A binder for this site on the DUF2642 domain-containing protein from Bacillales had to cover a chemically mixed surface. Aromatic and aliphatic side chains on the target's strands lay beside loops carrying prolines, hydroxyl groups and charges, so the problem was to bury nonpolar surface without stranding polar groups away from water.

Target sequence: MNQQSEFKAINDIREEAIVTHFRKNKDKKVFILTESFPFMFIGKIKEVLDDTAVLDVQTTSVPALEGKEWILHIDAIEVFYIETGIGPKIPDLKD

Starting minibinder, 86 residues: SKEKIILRLIKWLLQILEFLKEIAKRESEAEDKESEMENIEFFLEKIKDILQRLFKRVKPDDKEVKELRKEIEEVIKEIEELIEKQ

Folding the sequences together gives this model.
């Protein structure tokens, strides 16, 4: 059953691409969705270690974490959008 | 309460959907758009999955919940139409 092996190889390639993207964009604003609580983060990319990203959190569903550093496993990232200055700016979320 | 936090998340994700719609509009007008539309579609599907789970945790008869669901469905439809224009 080679299809399961290809899916895992594709996942490995995607993770490496995320790490590379984040390293290129240190100190830039990012929006992140995770599969599990707290589900979303907006913050700045401060550091990327092998399989983790350190964010300076601006907005998340847990207000006590705003203004703090949060360590996020790259595997937990479902989707991200990095504010590079070329595309639209990540919105300031309003209650 | 947990319902207030979840409702806040739903409202924020609606704002993120409006943002995704703006990205999709920009890419629908670009010359080299195919790979970005795949990323937009993937982004949309993940938001839909999270929203589906969040809506299970709020009161479905709540007027605000009903209005949010309607607004979210409309924005999702608009994004899907932009993707389909490929």
């Amino acid at each position: 059953m080679n299809q399961q092996s290809e899916f895992k190889a594709i996942n490995d390639i995607r993770e490496e691409a995320i790490v590379t993207h984040f390293r290129k964009n240190k100190d830039k604003k990012v929006f992140i969705l995770t599969e599990s609580f707290p589900f979303m983060f907006i913050g700045k990319i401060k550091e990327v270690l092998d399989d983790t990203a350190v964010l300076d959190v601006q907005t998340t569903s847990v207000p006590a974490l705003e203004g703090k550093e949060w360590i996020l496993h790259i595997d937990a990232i479902e989707v991200f959008y990095i504010e590079t200055g070329i595309g639209p700016k990540i919105p300031d979320l309003k209650d | 309460s947990k319902e207030k936090i979840i409702l806040r998340l739903i409202k924020w994700l609606l704002q993120i959907l409006e943002f995704l719609k703006e990205i999709a509009k920009r890419e629908s007008e670009a010359e080299d758009k195919e790979s970005e539309m795949e990323n937009i579609e993937f982004f949309l599907e993940k938001i839909k999955d999270i929203l589906q789970r969040l809506f299970k945790r709020v009161k479905p008869d709540d007027k605000e919940v009903k209005e949010l669901r309607k607004e979210i469905e409309e924005v999702i439809k608009e994004i899907e139409e932009l993707i389909e224009k490929q």

Two binder helices formed the initial interface. Helix 1 ran from R8, paired with target D95, through L9, W12, Q15 and I16 to F19, I23 and R26, which gathered around target P88. Helix 2 placed F42, F43 and K46 against target V79, and I50, R53 and L54 along the target segment from L33 to F39.

All structures and binding changes were computed rather than measured, the changes reflecting how each predicted interface was rated. Each candidate was made from, and compared with, the best design so far, called the incumbent.

## Candidate 1: L7I/I47V

The predicted effect of L7I/I47V was neutral for binding, and the starting design remained the incumbent. Position 7, in helix 1, had no steady target contact with either side chain. At position 47, in helix 2, valine grazed target L33 as isoleucine had. The salt bridge from binder R8 to target D95 disappeared without evident net cost.

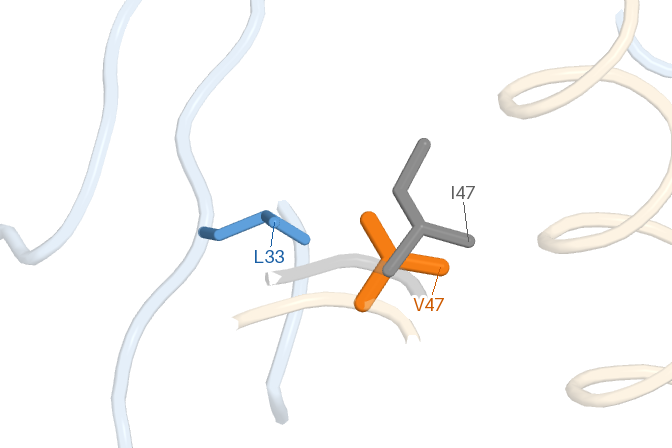
Binder mutation I47V beside target L33, with the old side chain in gray, the new one in orange and the target residue in blue. Dashes in these pictures mark polar contacts in a single prediction; the text follows the consensus of the predictions, so the two can differ.

## Candidate 2: R53I

R53I was predicted to make little difference and was not kept. In helix 2, arginine had donated a hydrogen bond to the backbone of target E35, whereas isoleucine rested against target F39. Either the new nonpolar contact compensated for the polar one, or neither contributed much.

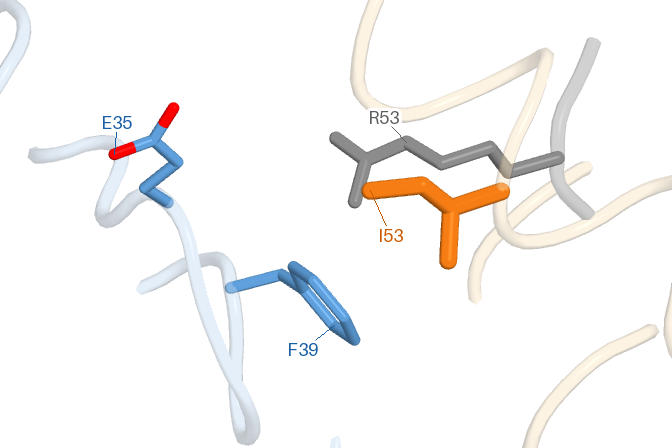
Binder mutation R53I with target E35 and F39.

## Candidate 3: W12V

The W12V variant was modelled as a much weaker binder and was discarded. From helix 1, tryptophan had spread across target M40, T59, T60 and L93 and formed a hydrogen bond to D95. With valine, the binder could not be placed reliably on the target, plausibly because so small a side chain could not span that surface.

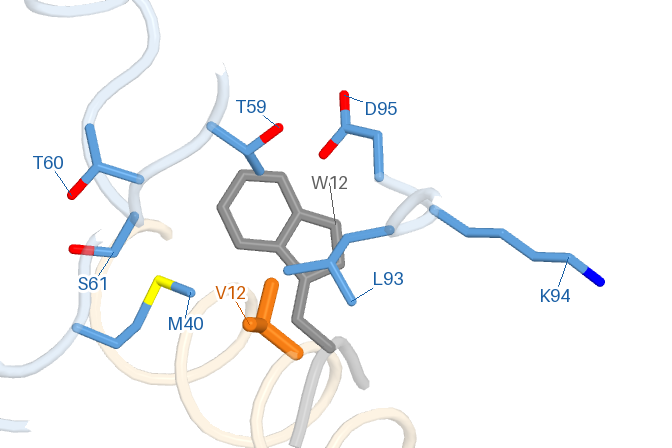
Binder mutation W12V among target M40, T59, T60, L93 and D95.

## Candidate 4: R26Y

After R26Y, the binder was predicted to hold the target far more tightly, and it became the incumbent. Arginine at this helix 1 position had touched target P88; tyrosine kept that contact and extended it to G87. Aromatic rings sit well against proline and the exposed backbone of glycine, which may explain why this loop favored the exchange.

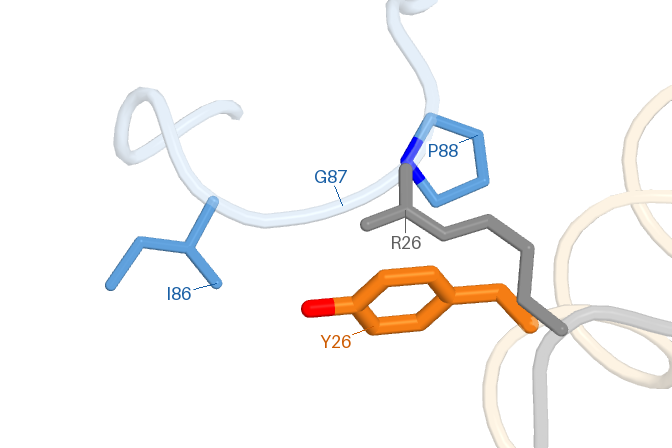
Binder mutation R26Y beside target I86, G87 and P88.

## Candidate 5: W12V/I50M

The computed effect of W12V/I50M was strongly unfavorable, so the R26Y design stood. Valine retained only a glancing contact with target L93 in place of tryptophan's broad footprint, while methionine in helix 2 met target L33 and F39 as isoleucine had. Binder L9 also lost target F39 and M40, and binder K46 lost V79. W12V had already been damaging alone and was the likely cause, leaving the effect of I50M unresolved.

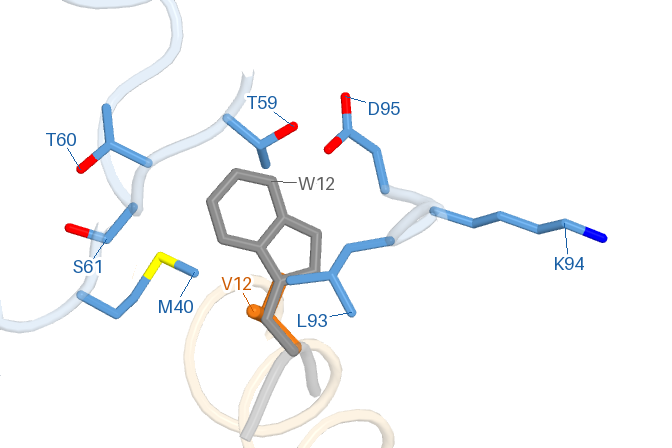
Binder mutation W12V with target M40, T59, T60, L93 and D95.

## Candidate 6: I16Y

I16Y brought a severe predicted impairment and was rejected. The helix 1 isoleucine had nestled against target F31 and L93, but the tyrosine variant gave no dependable arrangement of the complex. Its contacts were therefore unknown, although a long ring with a polar tip may have been too much for a closely fitted nonpolar space.

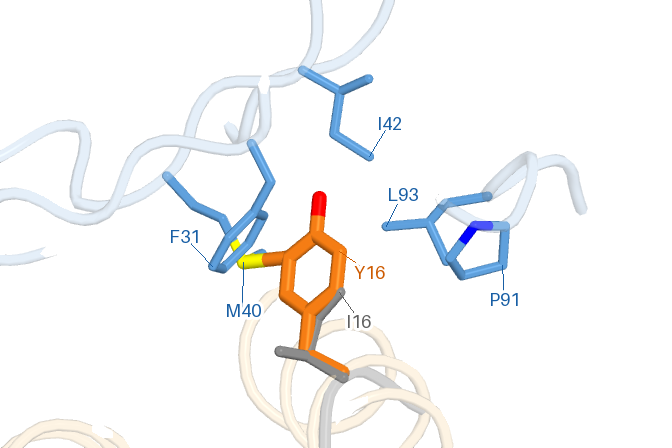
Binder mutation I16Y among target F31, M40, I42, P91 and L93.

## Candidate 7: I16A

The I16A variant was computed to bind much more weakly, and isoleucine stayed. Alanine still reached target F31 but no longer L93, and a new contact between binder I47 and target L33 did not make up the difference. Together with the tyrosine result, this suggested that position 16 needed enough hydrocarbon to bridge F31 and L93 without crowding them.

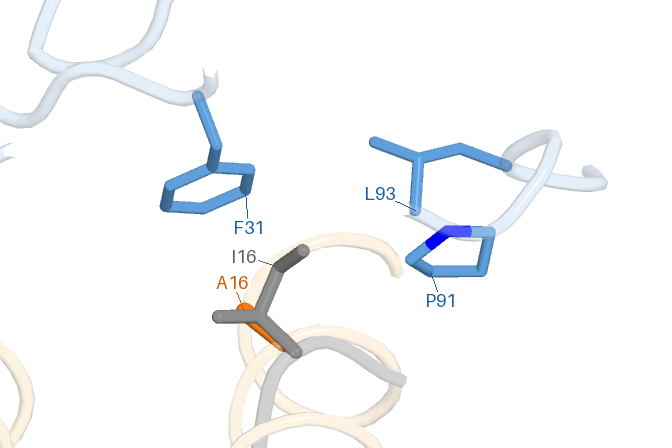
Binder mutation I16A with target F31, P91 and L93.

## Candidate 8: L54Y

After L54Y, the modelled grip on the target was far looser, and the mutation was dropped. In the incumbent this helix 2 leucine only brushed target F39, and tyrosine did no more. Nearby, however, binder I50 lost F39 and binder R53 lost its hydrogen bond to the target E35 backbone. The larger ring may have unseated this part of the helix.

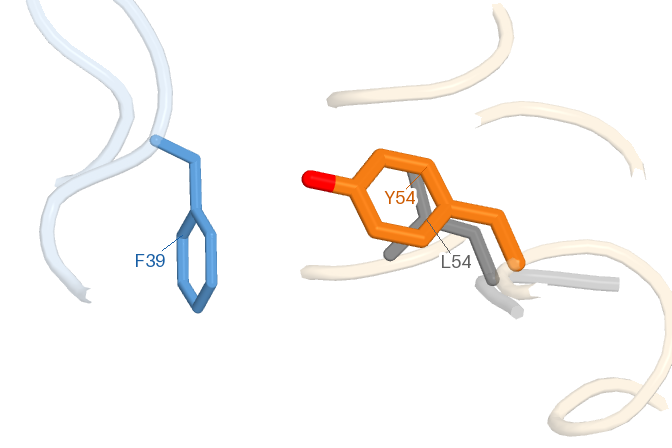
Binder mutation L54Y beside target F39.

## Candidate 9: I23L

I23L was neutral for predicted binding and left the incumbent in place. Both isomers lay against target Y81 and P88 from helix 1. The site appeared indifferent to where the side chain branched, at least when its size and nonpolar character were preserved.

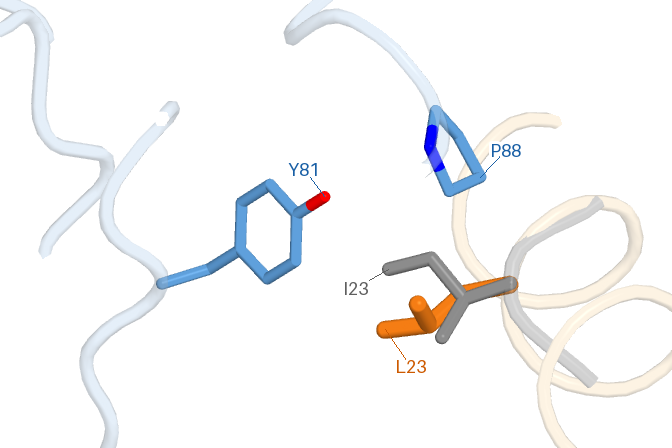
Binder mutation I23L with target Y81 and P88.

## Candidate 10: I50N

I50N produced a large computed impairment and was not retained. Isoleucine had fitted against target L33 and F39, whereas asparagine merely skimmed these residues and E78. Binder L9, F43 and R53 also lost contacts with target M40, L33 and E35, respectively. A short amide probably lacked the reach and hydrocarbon surface to cover this patch, with consequences for both helices.

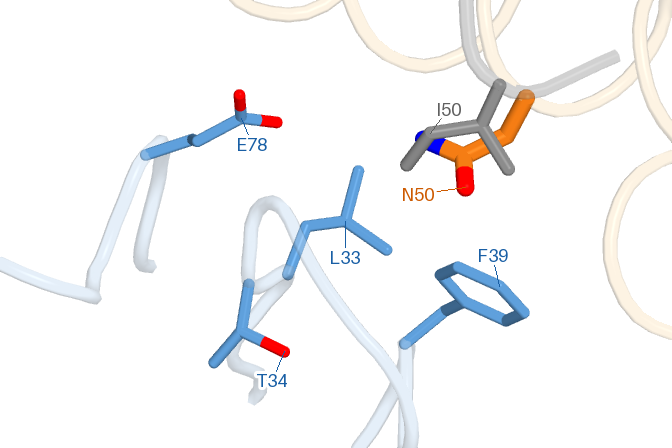
Binder mutation I50N among target L33, T34, F39 and E78.

## Candidate 11: D32E

The D32E variant was predicted to be neither stronger nor weaker and was set aside. Aspartate in this binder loop had made marginal contact with target M1, and glutamate had no persistent partner. Lengthening a peripheral side chain while preserving its charge seemed to matter little.

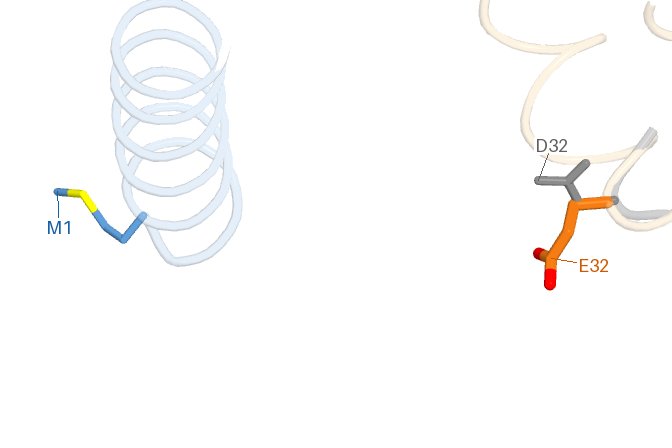
Binder mutation D32E near target M1.

## Candidate 12: I47Y

With I47Y, the binder was expected to hold the target much more loosely, and the incumbent was unchanged. Tyrosine, like isoleucine, touched target L33 only lightly, so the contacts did not explain the loss. Since valine had been tolerated at this helix 2 position, excess bulk was one possibility.

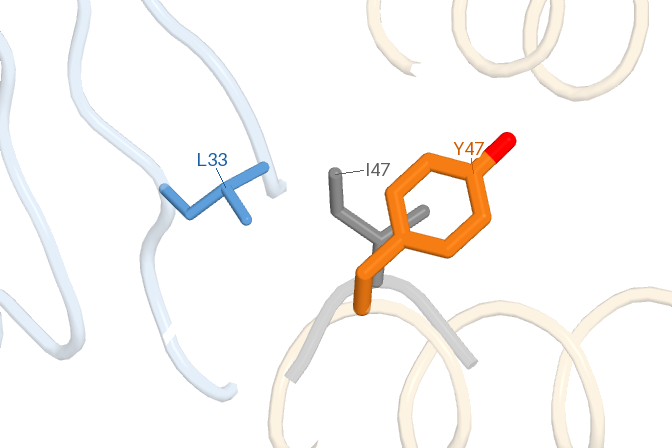
Binder mutation I47Y beside target L33.

## Candidate 13: L9E/I50F

L9E/I50F was strongly unfavorable for modelled binding, and neither mutation was kept. Leucine in helix 1 had covered target F39, M40 and S61, while glutamate scarcely reached S61. Phenylalanine at position 50 kept target F39 but gave up L33. Binder K46 also lost target V79, and binder R53 its hydrogen bond to E35. A carboxylate is costly to bury against nonpolar residues, but the ring might also have fitted poorly, and neither mutation was tested alone.

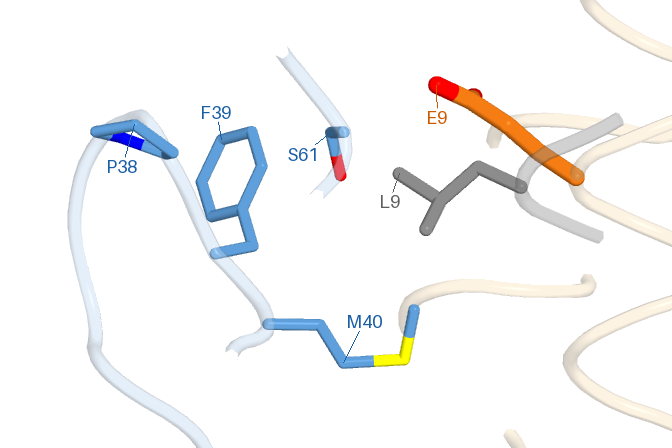
Binder mutation L9E with target P38, F39, M40 and S61.

## Candidate 14: L13E

L13E impaired predicted binding and was rejected. This helix 1 leucine had only grazed target L33 and M40, and glutamate made no lasting contact. Binder L9, a helical turn away, lost its hold on target F39 and M40. Leucine may thus have supported the nonpolar cluster from its edge, a role poorly suited to a charged group.

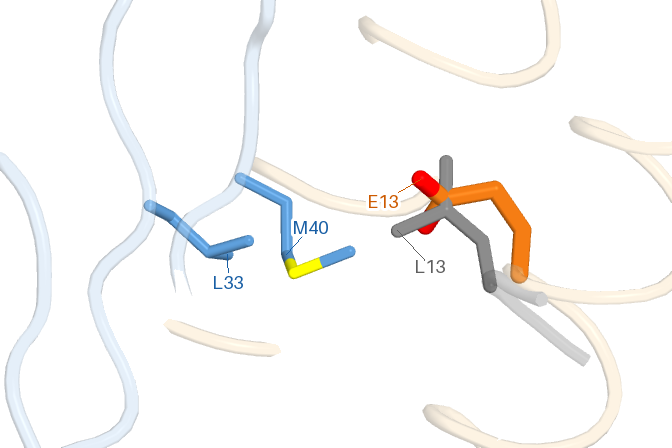
Binder mutation L13E near target L33 and M40.

## Candidate 15: W12Y

The W12Y variant was predicted to be the stronger binder, giving a new incumbent that carried W12Y/R26Y. Tyrosine preserved contacts with target M40, T59 and L93 and added K94, while giving up T60 and the hydrogen bond to D95. Binder F43 also lost target L33. Set beside the valine results, this suggested that an aromatic face mattered more than tryptophan's hydrogen bond, though the contacts left it unclear why the smaller ring was preferred.

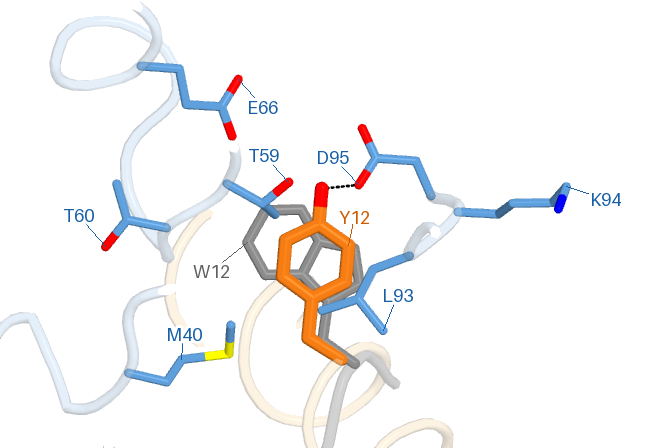
Binder mutation W12Y among target M40, T59, T60, L93, K94 and D95.

## Candidate 16: R8K

After R8K, the binder was computed to hold on about as tightly as before, and arginine was retained. In the incumbent, this helix 1 arginine formed salt bridges with target E66 and D95, lay against P63 and D95, and donated a hydrogen bond to the S61 backbone. Lysine kept only the packing against D95. The polar network may have been worth little overall because water competes well for such interactions.

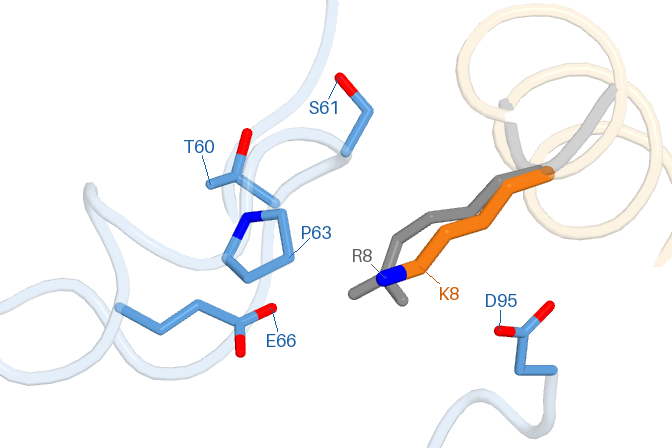
Binder mutation R8K with target S61, P63, E66 and D95.

## Candidate 17: I50R/L54A

The predicted effect of I50R/L54A was favorable, and both mutations entered the incumbent. Arginine maintained isoleucine's contacts with target L33 and F39 and added a hydrogen bond to the E35 backbone, which binder R53 relinquished. Alanine abandoned leucine's slight contact with F39. Elsewhere, binder I5 gained target F37 and V62, binder R8 traded its hydrogen bond to S61 for packing, and binder K46 lost its salt bridge with E78.

Unlike asparagine, arginine has a long hydrocarbon stem, which could plausibly cover the patch while delivering a polar tip to the backbone. Alanine may have left room for this, but the two contributions could not be separated.

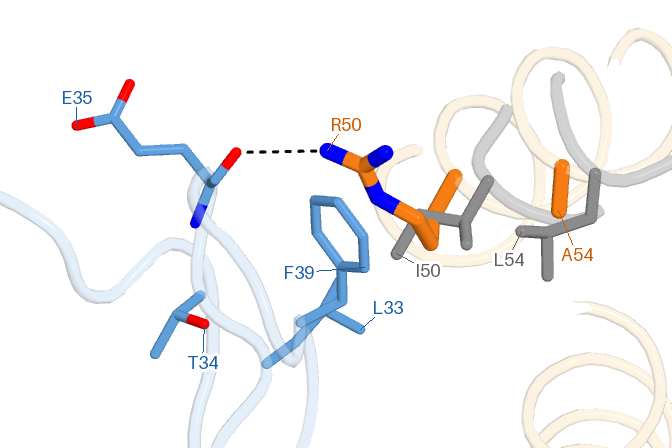
Binder mutations I50R/L54A with target L33, T34, E35 and F39.

## The final design and the target's preferences

The best design overall carried W12Y/R26Y/I50R/L54A. It was predicted to bind far better than the starting design, and its interface was modelled with confidence.

Final sequence: SKEKIILRLIKYLLQILEFLKEIAKYESEAEDKESEMENIEFFLEKIKDRLQRAFKRVKPDDKEVKELRKEIEEVIKEIEELIEKQ

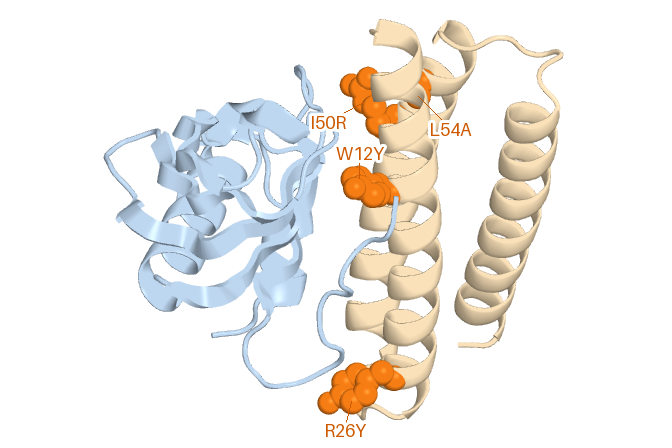
The whole final complex, with the target in pale blue, the binder in pale orange and the side chains that differ from the start as orange spheres.

On binder helix 1, the predictions favored an aromatic ring at position 12 over target M40, T59 and L93, with tyrosine ahead of tryptophan. They also favored a medium aliphatic side chain at 16, bridging target F31 and L93, and tyrosine at 26 against target G87 and P88. Position 23 accepted isoleucine or leucine. Leucine was preferred to glutamate at 13 and possibly at 9, where the evidence came only from a double mutation.

On helix 2, the predictions favored a side chain at 50 able to cover both target L33 and F39, either isoleucine or, better, arginine accompanied by alanine at 54. Position 47 suited a modest aliphatic residue. Binder I5, Q15, F19, F42, F43 and K46 also lined the final interface but were never varied, while the substitutions tried at 7, 8, 32 and 53 made little difference.

The changes to avoid, according to the predictions, were shrinking 12 to valine or 16 to alanine, forcing tyrosine into 16, 47 or 54, and placing a short amide at 50 or an acid beside the target's nonpolar L33 and M40.